Minibinder substitutions against the acyl-CoA thioester hydrolase YciA

The binder covers a patch of strands and loops on YciA, an acyl-CoA thioester hydrolase. Methionine, leucine, valine, isoleucine and proline make much of this surface hydrophobic, with exposed backbone groups and positively charged side chains among them. The binder has 70 residues and meets the patch with two helices and the loop between them.

Target sequence: MTQDTTPKGQLVLRTLAMPADTNPHGHIFGGWIMSQMDLAGGILSKEIARNRVVTVNASSITFYKPAMVGDVVCCYAHCIKTGKTSITIGIEVWIKKVIDTSDTTQRFCITDAVFTYVSVDKHNNPKPLPETFQNYDYTQDPITKLNLTNS

Starting binder sequence: MTIEERAEQTAAHIEYLEEFIAAARRLANGEEVDEDGLFGKVTEEQLRELYRFLKKLERKYAAYIEELNQ

All structures and binding outcomes here are computed predictions, not measurements. Each mutant is compared with the parent sequence, meaning the best design up to that point.

1. Problem: Is changing binder Leu38 to Asp likely to hurt the interaction? Solution: No, it is predicted to help. In the binder's loop, Leu38 rests against target Val72 and Val98. Aspartate instead lies against target Lys96 and forms a salt bridge with it. Pairing opposite charges seems to be worth more here than the hydrophobic contact it replaces. Asp38 is carried forward.

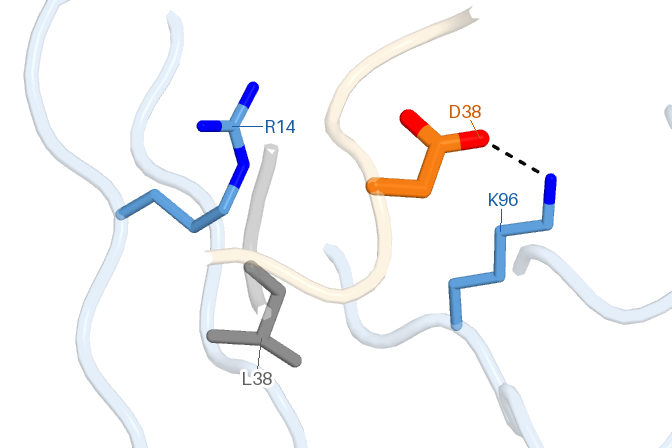
Binder Leu38 to Asp near target Arg14 and Lys96, with the old binder laid onto the new pose, the old side chain gray, the new one orange and target residues blue. In every panel, a dashed line is a polar contact in that particular model; some don't hold up in repeat predictions, and the text doesn't count them.

2. Problem: After Tyr16 to Lys, does the binder hold the target more or less avidly? Solution: Far less avidly, by prediction. Tyr16, in the first helix, lies against target Gly70, Lys97 and Ile99, and the mutant cannot be placed reliably on the target. Losing the broad ring probably costs packing, and a positive charge near target Lys97 may add repulsion. Tyrosine stays.

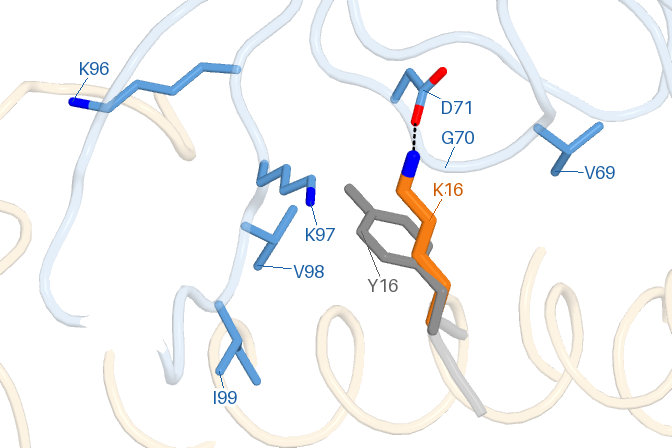
Binder Tyr16 to Lys, with target residues including Gly70, Lys97, Val98 and Ile99.

3. Problem: Does the binder's Phe53 to Val mutant outperform the parent sequence? Solution: No, its predicted binding is much poorer. From the second helix, Phe53 touches target Pro19, Gly26 and Val69. With valine, the binding mode becomes uncertain. Valine is also hydrophobic, but presumably too short to bridge these separate target loops. Phenylalanine is retained.

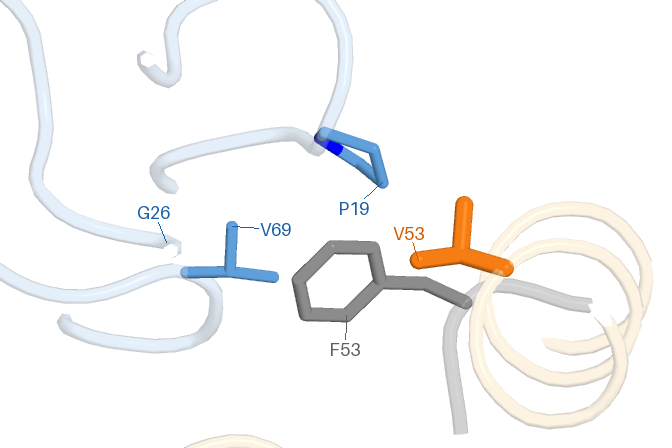
Binder Phe53 to Val, with target Pro19, Gly26 and Val69.

4. Problem: Should we expect binder Phe39 to Gln to boost binding? Solution: No, expect a steep decline. This loop phenylalanine sits against target Val98, and no trustworthy complex emerges for the mutant. A polar amide is probably a poor partner for valine, whose side chain offers no hydrogen bonds. The substitution is dropped.

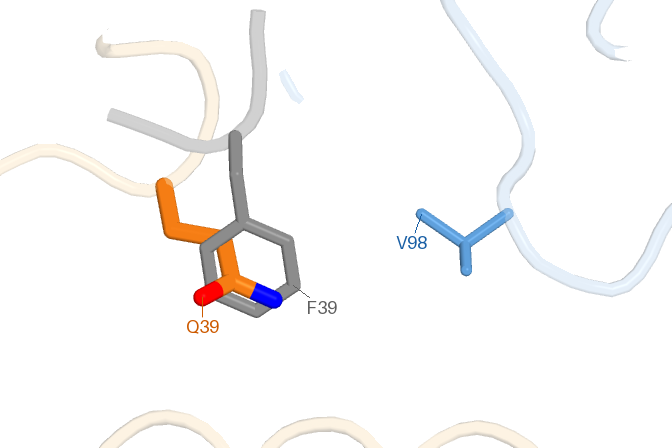
Binder Phe39 to Gln beside target Val98.

5. Problem: Explain what Phe39 to Trp does to the binder. Solution: It leaves predicted binding about the same. Tryptophan keeps the contact with target Val98 and extends to Ile99. Either aromatic side chain apparently covers this hydrophobic spot well enough, so the added contact brings no clear advantage. The parent sequence keeps Phe39.

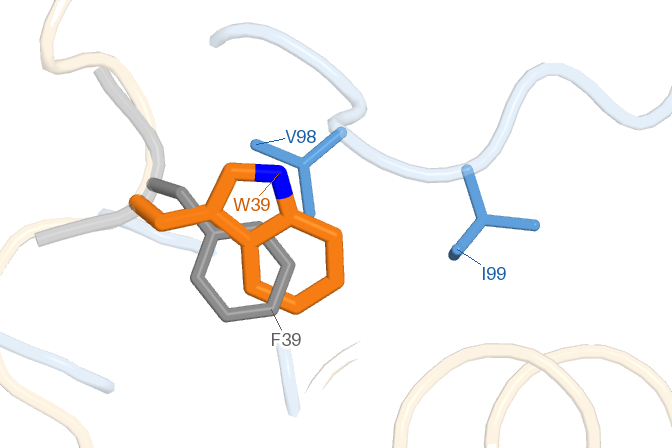
Binder Phe39 to Trp, with target Val98 and Ile99.

6. Problem: Is binder Glu19 to Ser likely to weaken the interaction? Solution: No, the modelled interaction stays much the same. Glu19, in the first helix, leans on target Ile99, whereas serine makes no lasting contact. A charged side chain touching an isoleucine probably contributes little to begin with. Glu19 remains.

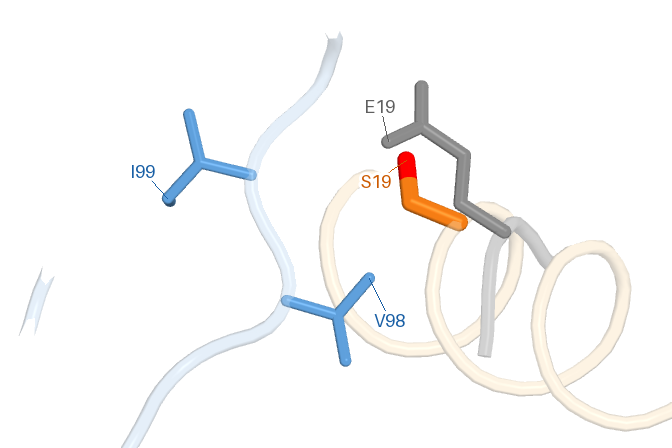
Binder Glu19 to Ser, with target Val98 and Ile99.

7. Problem: With Leu50 to Phe, does the binder bind more or less avidly? Solution: Less avidly, the prediction suggests. Leu50, in the second helix, meets target Met18. Phenylalanine keeps that contact and reaches target Leu16, Val69 and Gly70, but binder Val42 loses its hold on target Leu16. The larger ring may crowd an already fitted interface, gaining contacts at a neighbour's expense. Leucine stays.

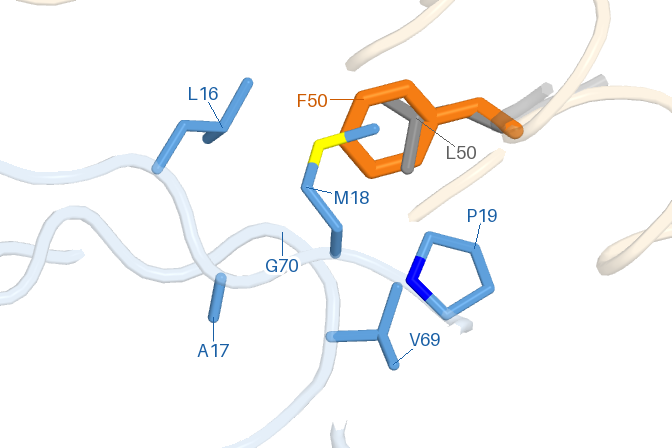
Binder Leu50 to Phe, with target residues including Leu16, Met18, Val69 and Gly70.

8. Problem: Is it fair to say that binder Gln46 to Leu outperforms the parent sequence? Solution: No, their computed binding is on par. Both side chains reach target Met18 from the second helix. Elsewhere, binder Asp36 replaces binder Gly37 in making a backbone hydrogen bond to target Arg14, and binder Asp38 gains a salt bridge to that arginine and a contact with target Val72. Binder Val42 leaves target Leu16. These gains and losses may cancel. Gln46 is retained.

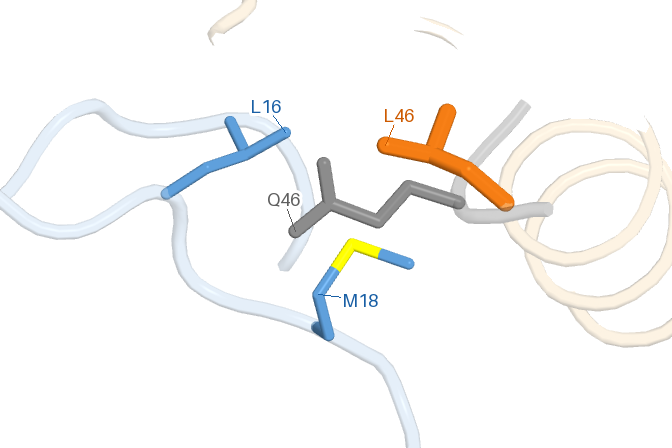
Binder Gln46 to Leu, with target Leu16 and Met18.

9. Problem: Should we expect binder Ala23 to Arg to strengthen binding? Solution: Yes, a boost is predicted. Ala23, in the first helix, has no consistent contact with the target. Arginine lies along target Ile99 and donates a hydrogen bond to the backbone of target Val98. Its length probably matters, since the hydrocarbon stem can reach a surface that alanine cannot. Arg23 joins Asp38 in the parent sequence.

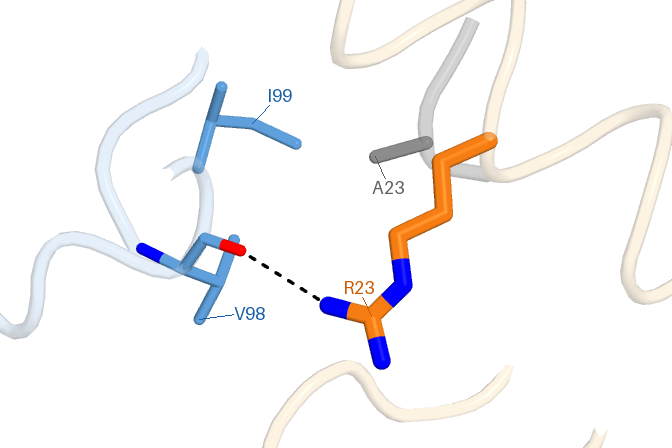
Binder Ala23 to Arg, with target Val98 and Ile99.

10. Problem: Explain what Phe39 to Gln does now that the binder carries Arg23. Solution: It impairs predicted binding. Glutamine still touches target Val98, as the ring does, but binder Arg23 loses its hydrogen bond to that residue's backbone. Glutamine fares poorly in both backgrounds while tryptophan is tolerated, which suggests that this loop position needs a large hydrophobic face. Phe39 stays.

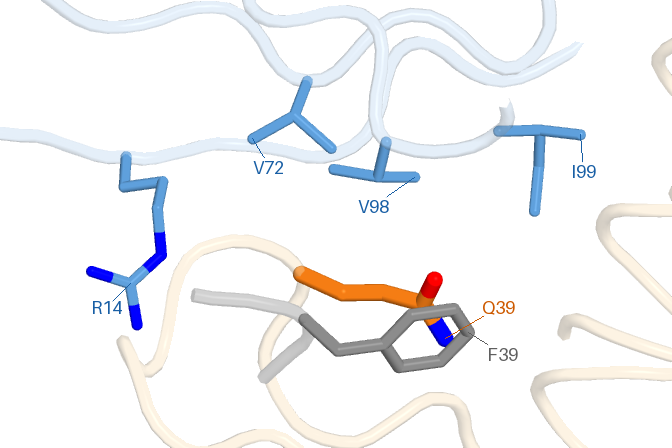
Binder Phe39 to Gln, with target Arg14, Val72, Val98 and Ile99.

11. Problem: Is binder Tyr16 to Met likely to hurt the interaction? Solution: Yes, it is predicted to hurt it badly. In this parent sequence, Tyr16 contacts target Lys97 and Ile99 and hydrogen-bonds to the backbone of target Val98. The mutant has no dependable bound arrangement. Because methionine is uncharged, repulsion cannot be the whole explanation at this position, and the missing ring and hydroxyl are a likelier common cause. Tyrosine is kept.

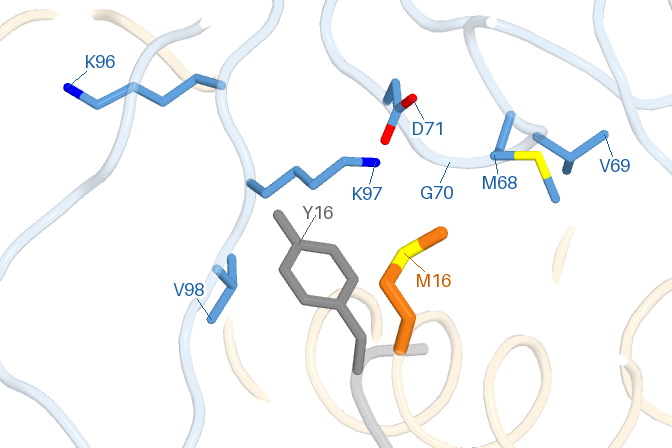
Binder Tyr16 to Met, with target residues including Gly70, Lys97 and Val98.

12. Problem: After Leu17 to Tyr, is the binder more or less avid for its target? Solution: Much less, according to the prediction. Leu17, in the first helix, only grazes target Val69 and Gly70, yet with tyrosine the binder's placement becomes unreliable. There may be too little room for a bulky ring, though such light contacts cannot establish the cause. Leu17 remains.

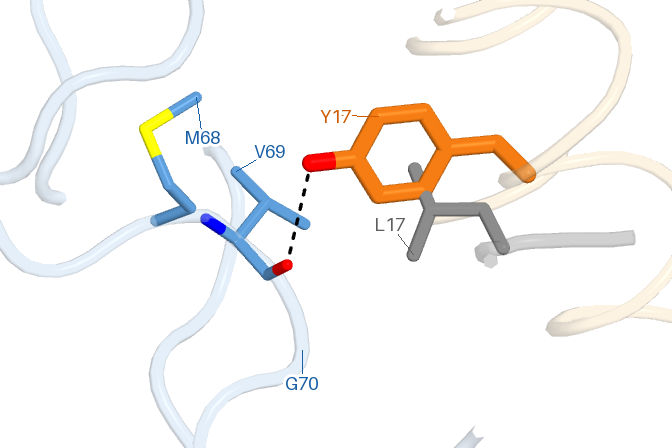
Binder Leu17 to Tyr, with target Met68, Val69 and Gly70.

13. Problem: Does the binder's Arg23 to Phe mutant outperform the parent sequence? Solution: No, it is predicted to underperform by a wide margin. Phenylalanine trades arginine's hydrogen bond to target Val98 and contact with Ile99 for packing against target Leu16 and Val98, and the binder shifts. Binder Tyr16 and Phe20 leave target Ile99 for Gly70, Tyr16 loses its own hydrogen bond to target Val98, and binder Phe39 meets target Arg14. The ring seems to draw the first helix out of a better position. Arg23 stays.

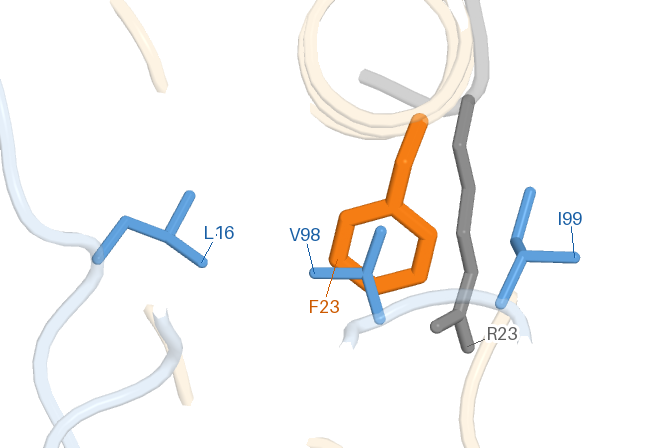
Binder Arg23 to Phe near target Leu16, Val98 and Ile99, with the old binder laid onto the new pose.

14. Problem: Should we expect a boost from binder Arg23 to Lys? Solution: No, expect essentially no change. Lysine preserves the contact with target Ile99 but lacks the hydrogen bond to target Val98. That bond therefore looks dispensable, and what arginine and lysine share, a long, flexible, positively charged side chain, may matter more. The parent sequence keeps arginine.

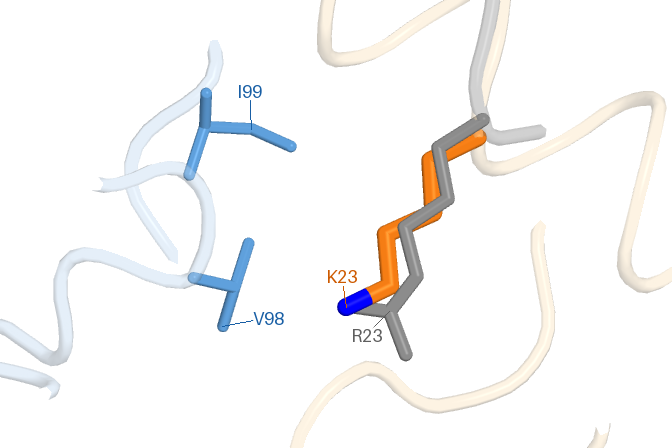
Binder Arg23 to Lys, with target Val98 and Ile99.

15. Problem: Explain how Leu50 to Val affects the binder. Solution: It severely impairs modelled binding. Valine, like leucine, touches target Met18, but contacts change along the other helix. Binder His13 gains target Gly26, binder Tyr16 touches target Gly70 and hydrogen-bonds to target Asp71, and binder Arg23 loses target Ile99. Since both smaller and larger side chains do worse, leucine may set the spacing that seats the binder. It is retained.

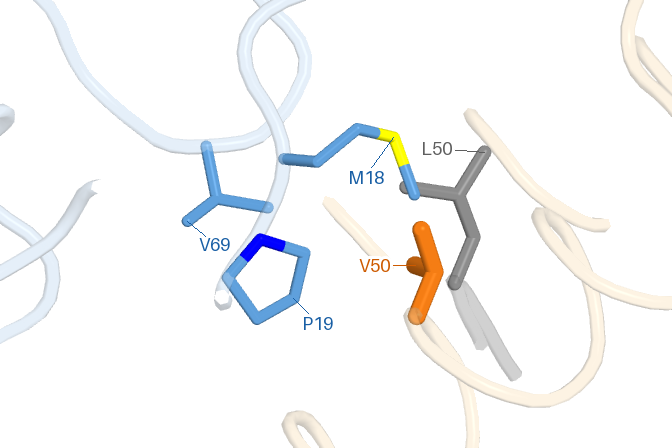
Binder Leu50 to Val, with target Met18, Pro19 and Val69.

16. Problem: Is binder Gly40 to Pro likely to weaken the interaction? Solution: No, it is expected to strengthen it. Gly40, in the loop, only brushes target Arg14, whereas proline settles against target Val72 and Val98. Its ring supplies hydrophobic surface for those valines and may also stiffen the loop, lowering the cost of ordering it on binding. Pro40 is carried forward.

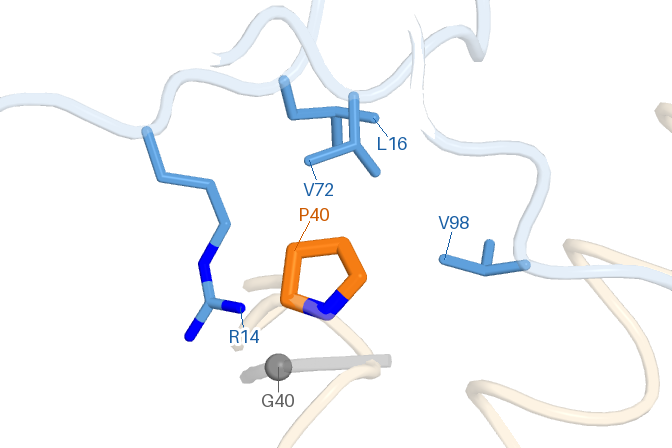
Binder Gly40 to Pro, with target Arg14, Leu16, Val72 and Val98.

17. Problem: After Leu17 to Phe, does the binder bind more or less avidly? Solution: Far less avidly, as modelled. Phenylalanine keeps leucine's contact with target Val69 and adds Gly70, but binder His13, one helical turn away, loses its hydrogen bond to the Val69 backbone. Taken with the tyrosine mutant, this suggests that an aromatic ring wedges the helix away from the target loop. Leucine stays.

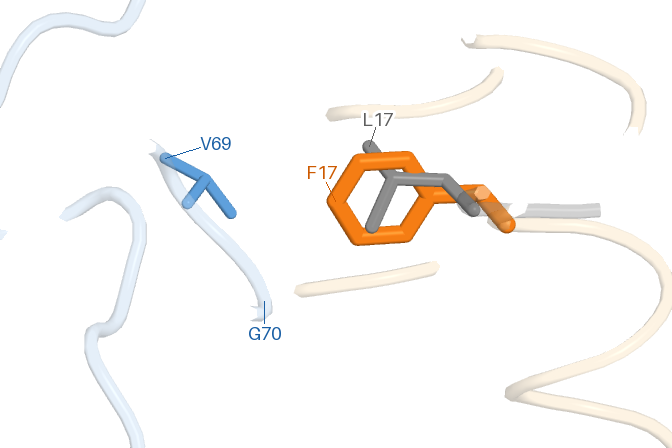
Binder Leu17 to Phe, with target Val69 and Gly70.

18. Problem: With Arg23 and Pro40 in the binder, does Tyr16 to Lys outperform the parent sequence? Solution: No, its predicted binding falls far short. Lysine touches target Ile99 but lacks tyrosine's contact with target Lys97 and hydrogen bond to target Val98. Binder Leu17 also loses target Val69, and binder Arg23 lets go of target Val98 and Ile99. Tyrosine appears to anchor this whole stretch of helix, and it is kept.

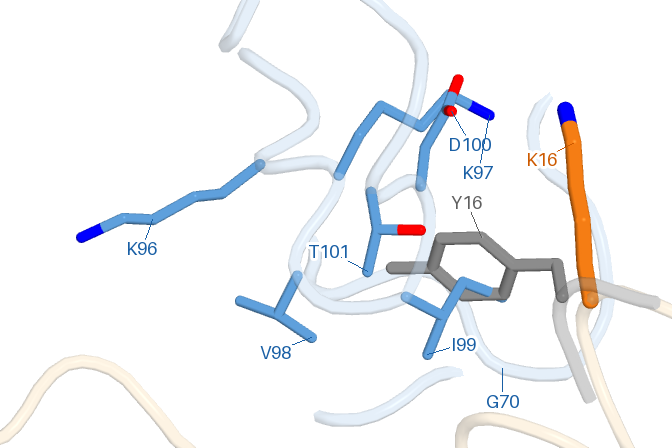
Binder Tyr16 to Lys, with target residues including Gly70, Lys97, Val98 and Ile99.

19. Problem: Should we expect binder Gln46 to Ser to boost binding? Solution: No, expect about the same binding. Serine still touches target Met18. Glutamine, leucine and serine differ in size and polarity yet fare alike, so this contact probably asks little of the side chain. Gln46 remains.

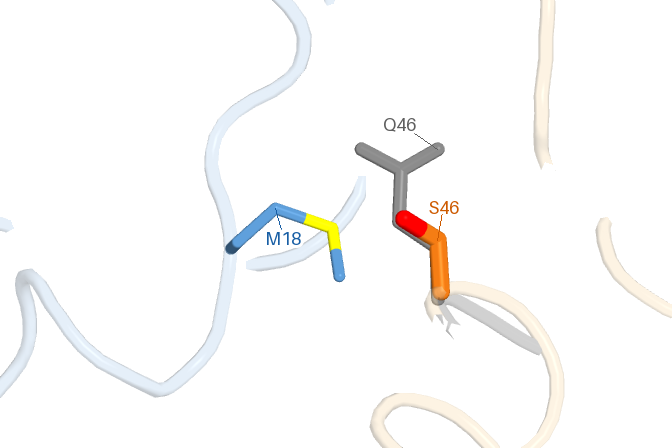
Binder Gln46 to Ser beside target Met18.

The best design overall is mutant 16, which combines Leu38 to Asp, Ala23 to Arg and Gly40 to Pro. Its predicted binding is far better than that of the starting sequence, and its interface is modelled with confidence.

Final binder sequence: MTIEERAEQTAAHIEYLEEFIARARRLANGEEVDEDGDFPKVTEEQLRELYRFLKKLERKYAAYIEELNQ

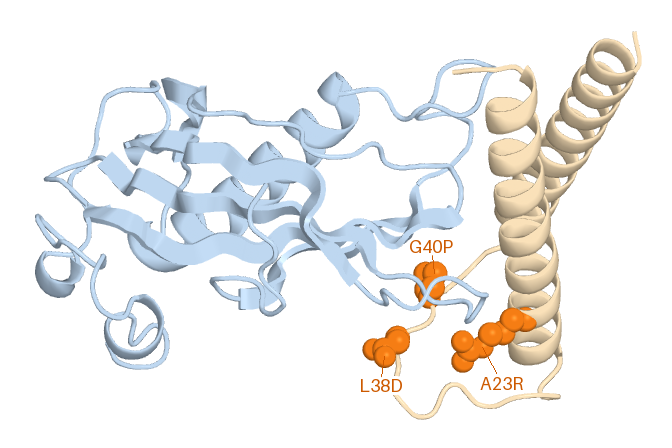
The whole final complex, with the target pale blue, the binder pale orange and the side chains that differ from the start as orange spheres.

Against this surface of YciA, the predictions favor closely fitted hydrophobic packing, supported by hydrogen bonds to exposed target backbone. On the binder's first helix, they favor Tyr16 against target Lys97, Val98 and Ile99, and Leu17 beside target Val69, whose backbone binder His13 can then reach. Position 23 does best with arginine or lysine lying along target Ile99. On the second helix, they favor the intermediate size of Leu50 against target Met18 and the ring of Phe53 across target Pro19 and Val69.

In the binder's loop, the predictions favor phenylalanine or tryptophan at 39 against target Val98, and proline at 40 against target Val72 and Val98. Aspartate is preferred to leucine at 38, plausibly because target Lys96 and Arg14 are nearby, although it makes no steady salt bridge in the final complex. Binder positions 19 and 46 tolerate the substitutions tried without gaining from them.

The changes to avoid in the binder, by these predictions, are removing the rings at 16, 39 or 53, adding aromatic bulk at 17, 23 or 50, and shrinking Leu50 to valine. A new contact is most promising when it leaves the neighbouring anchors in place.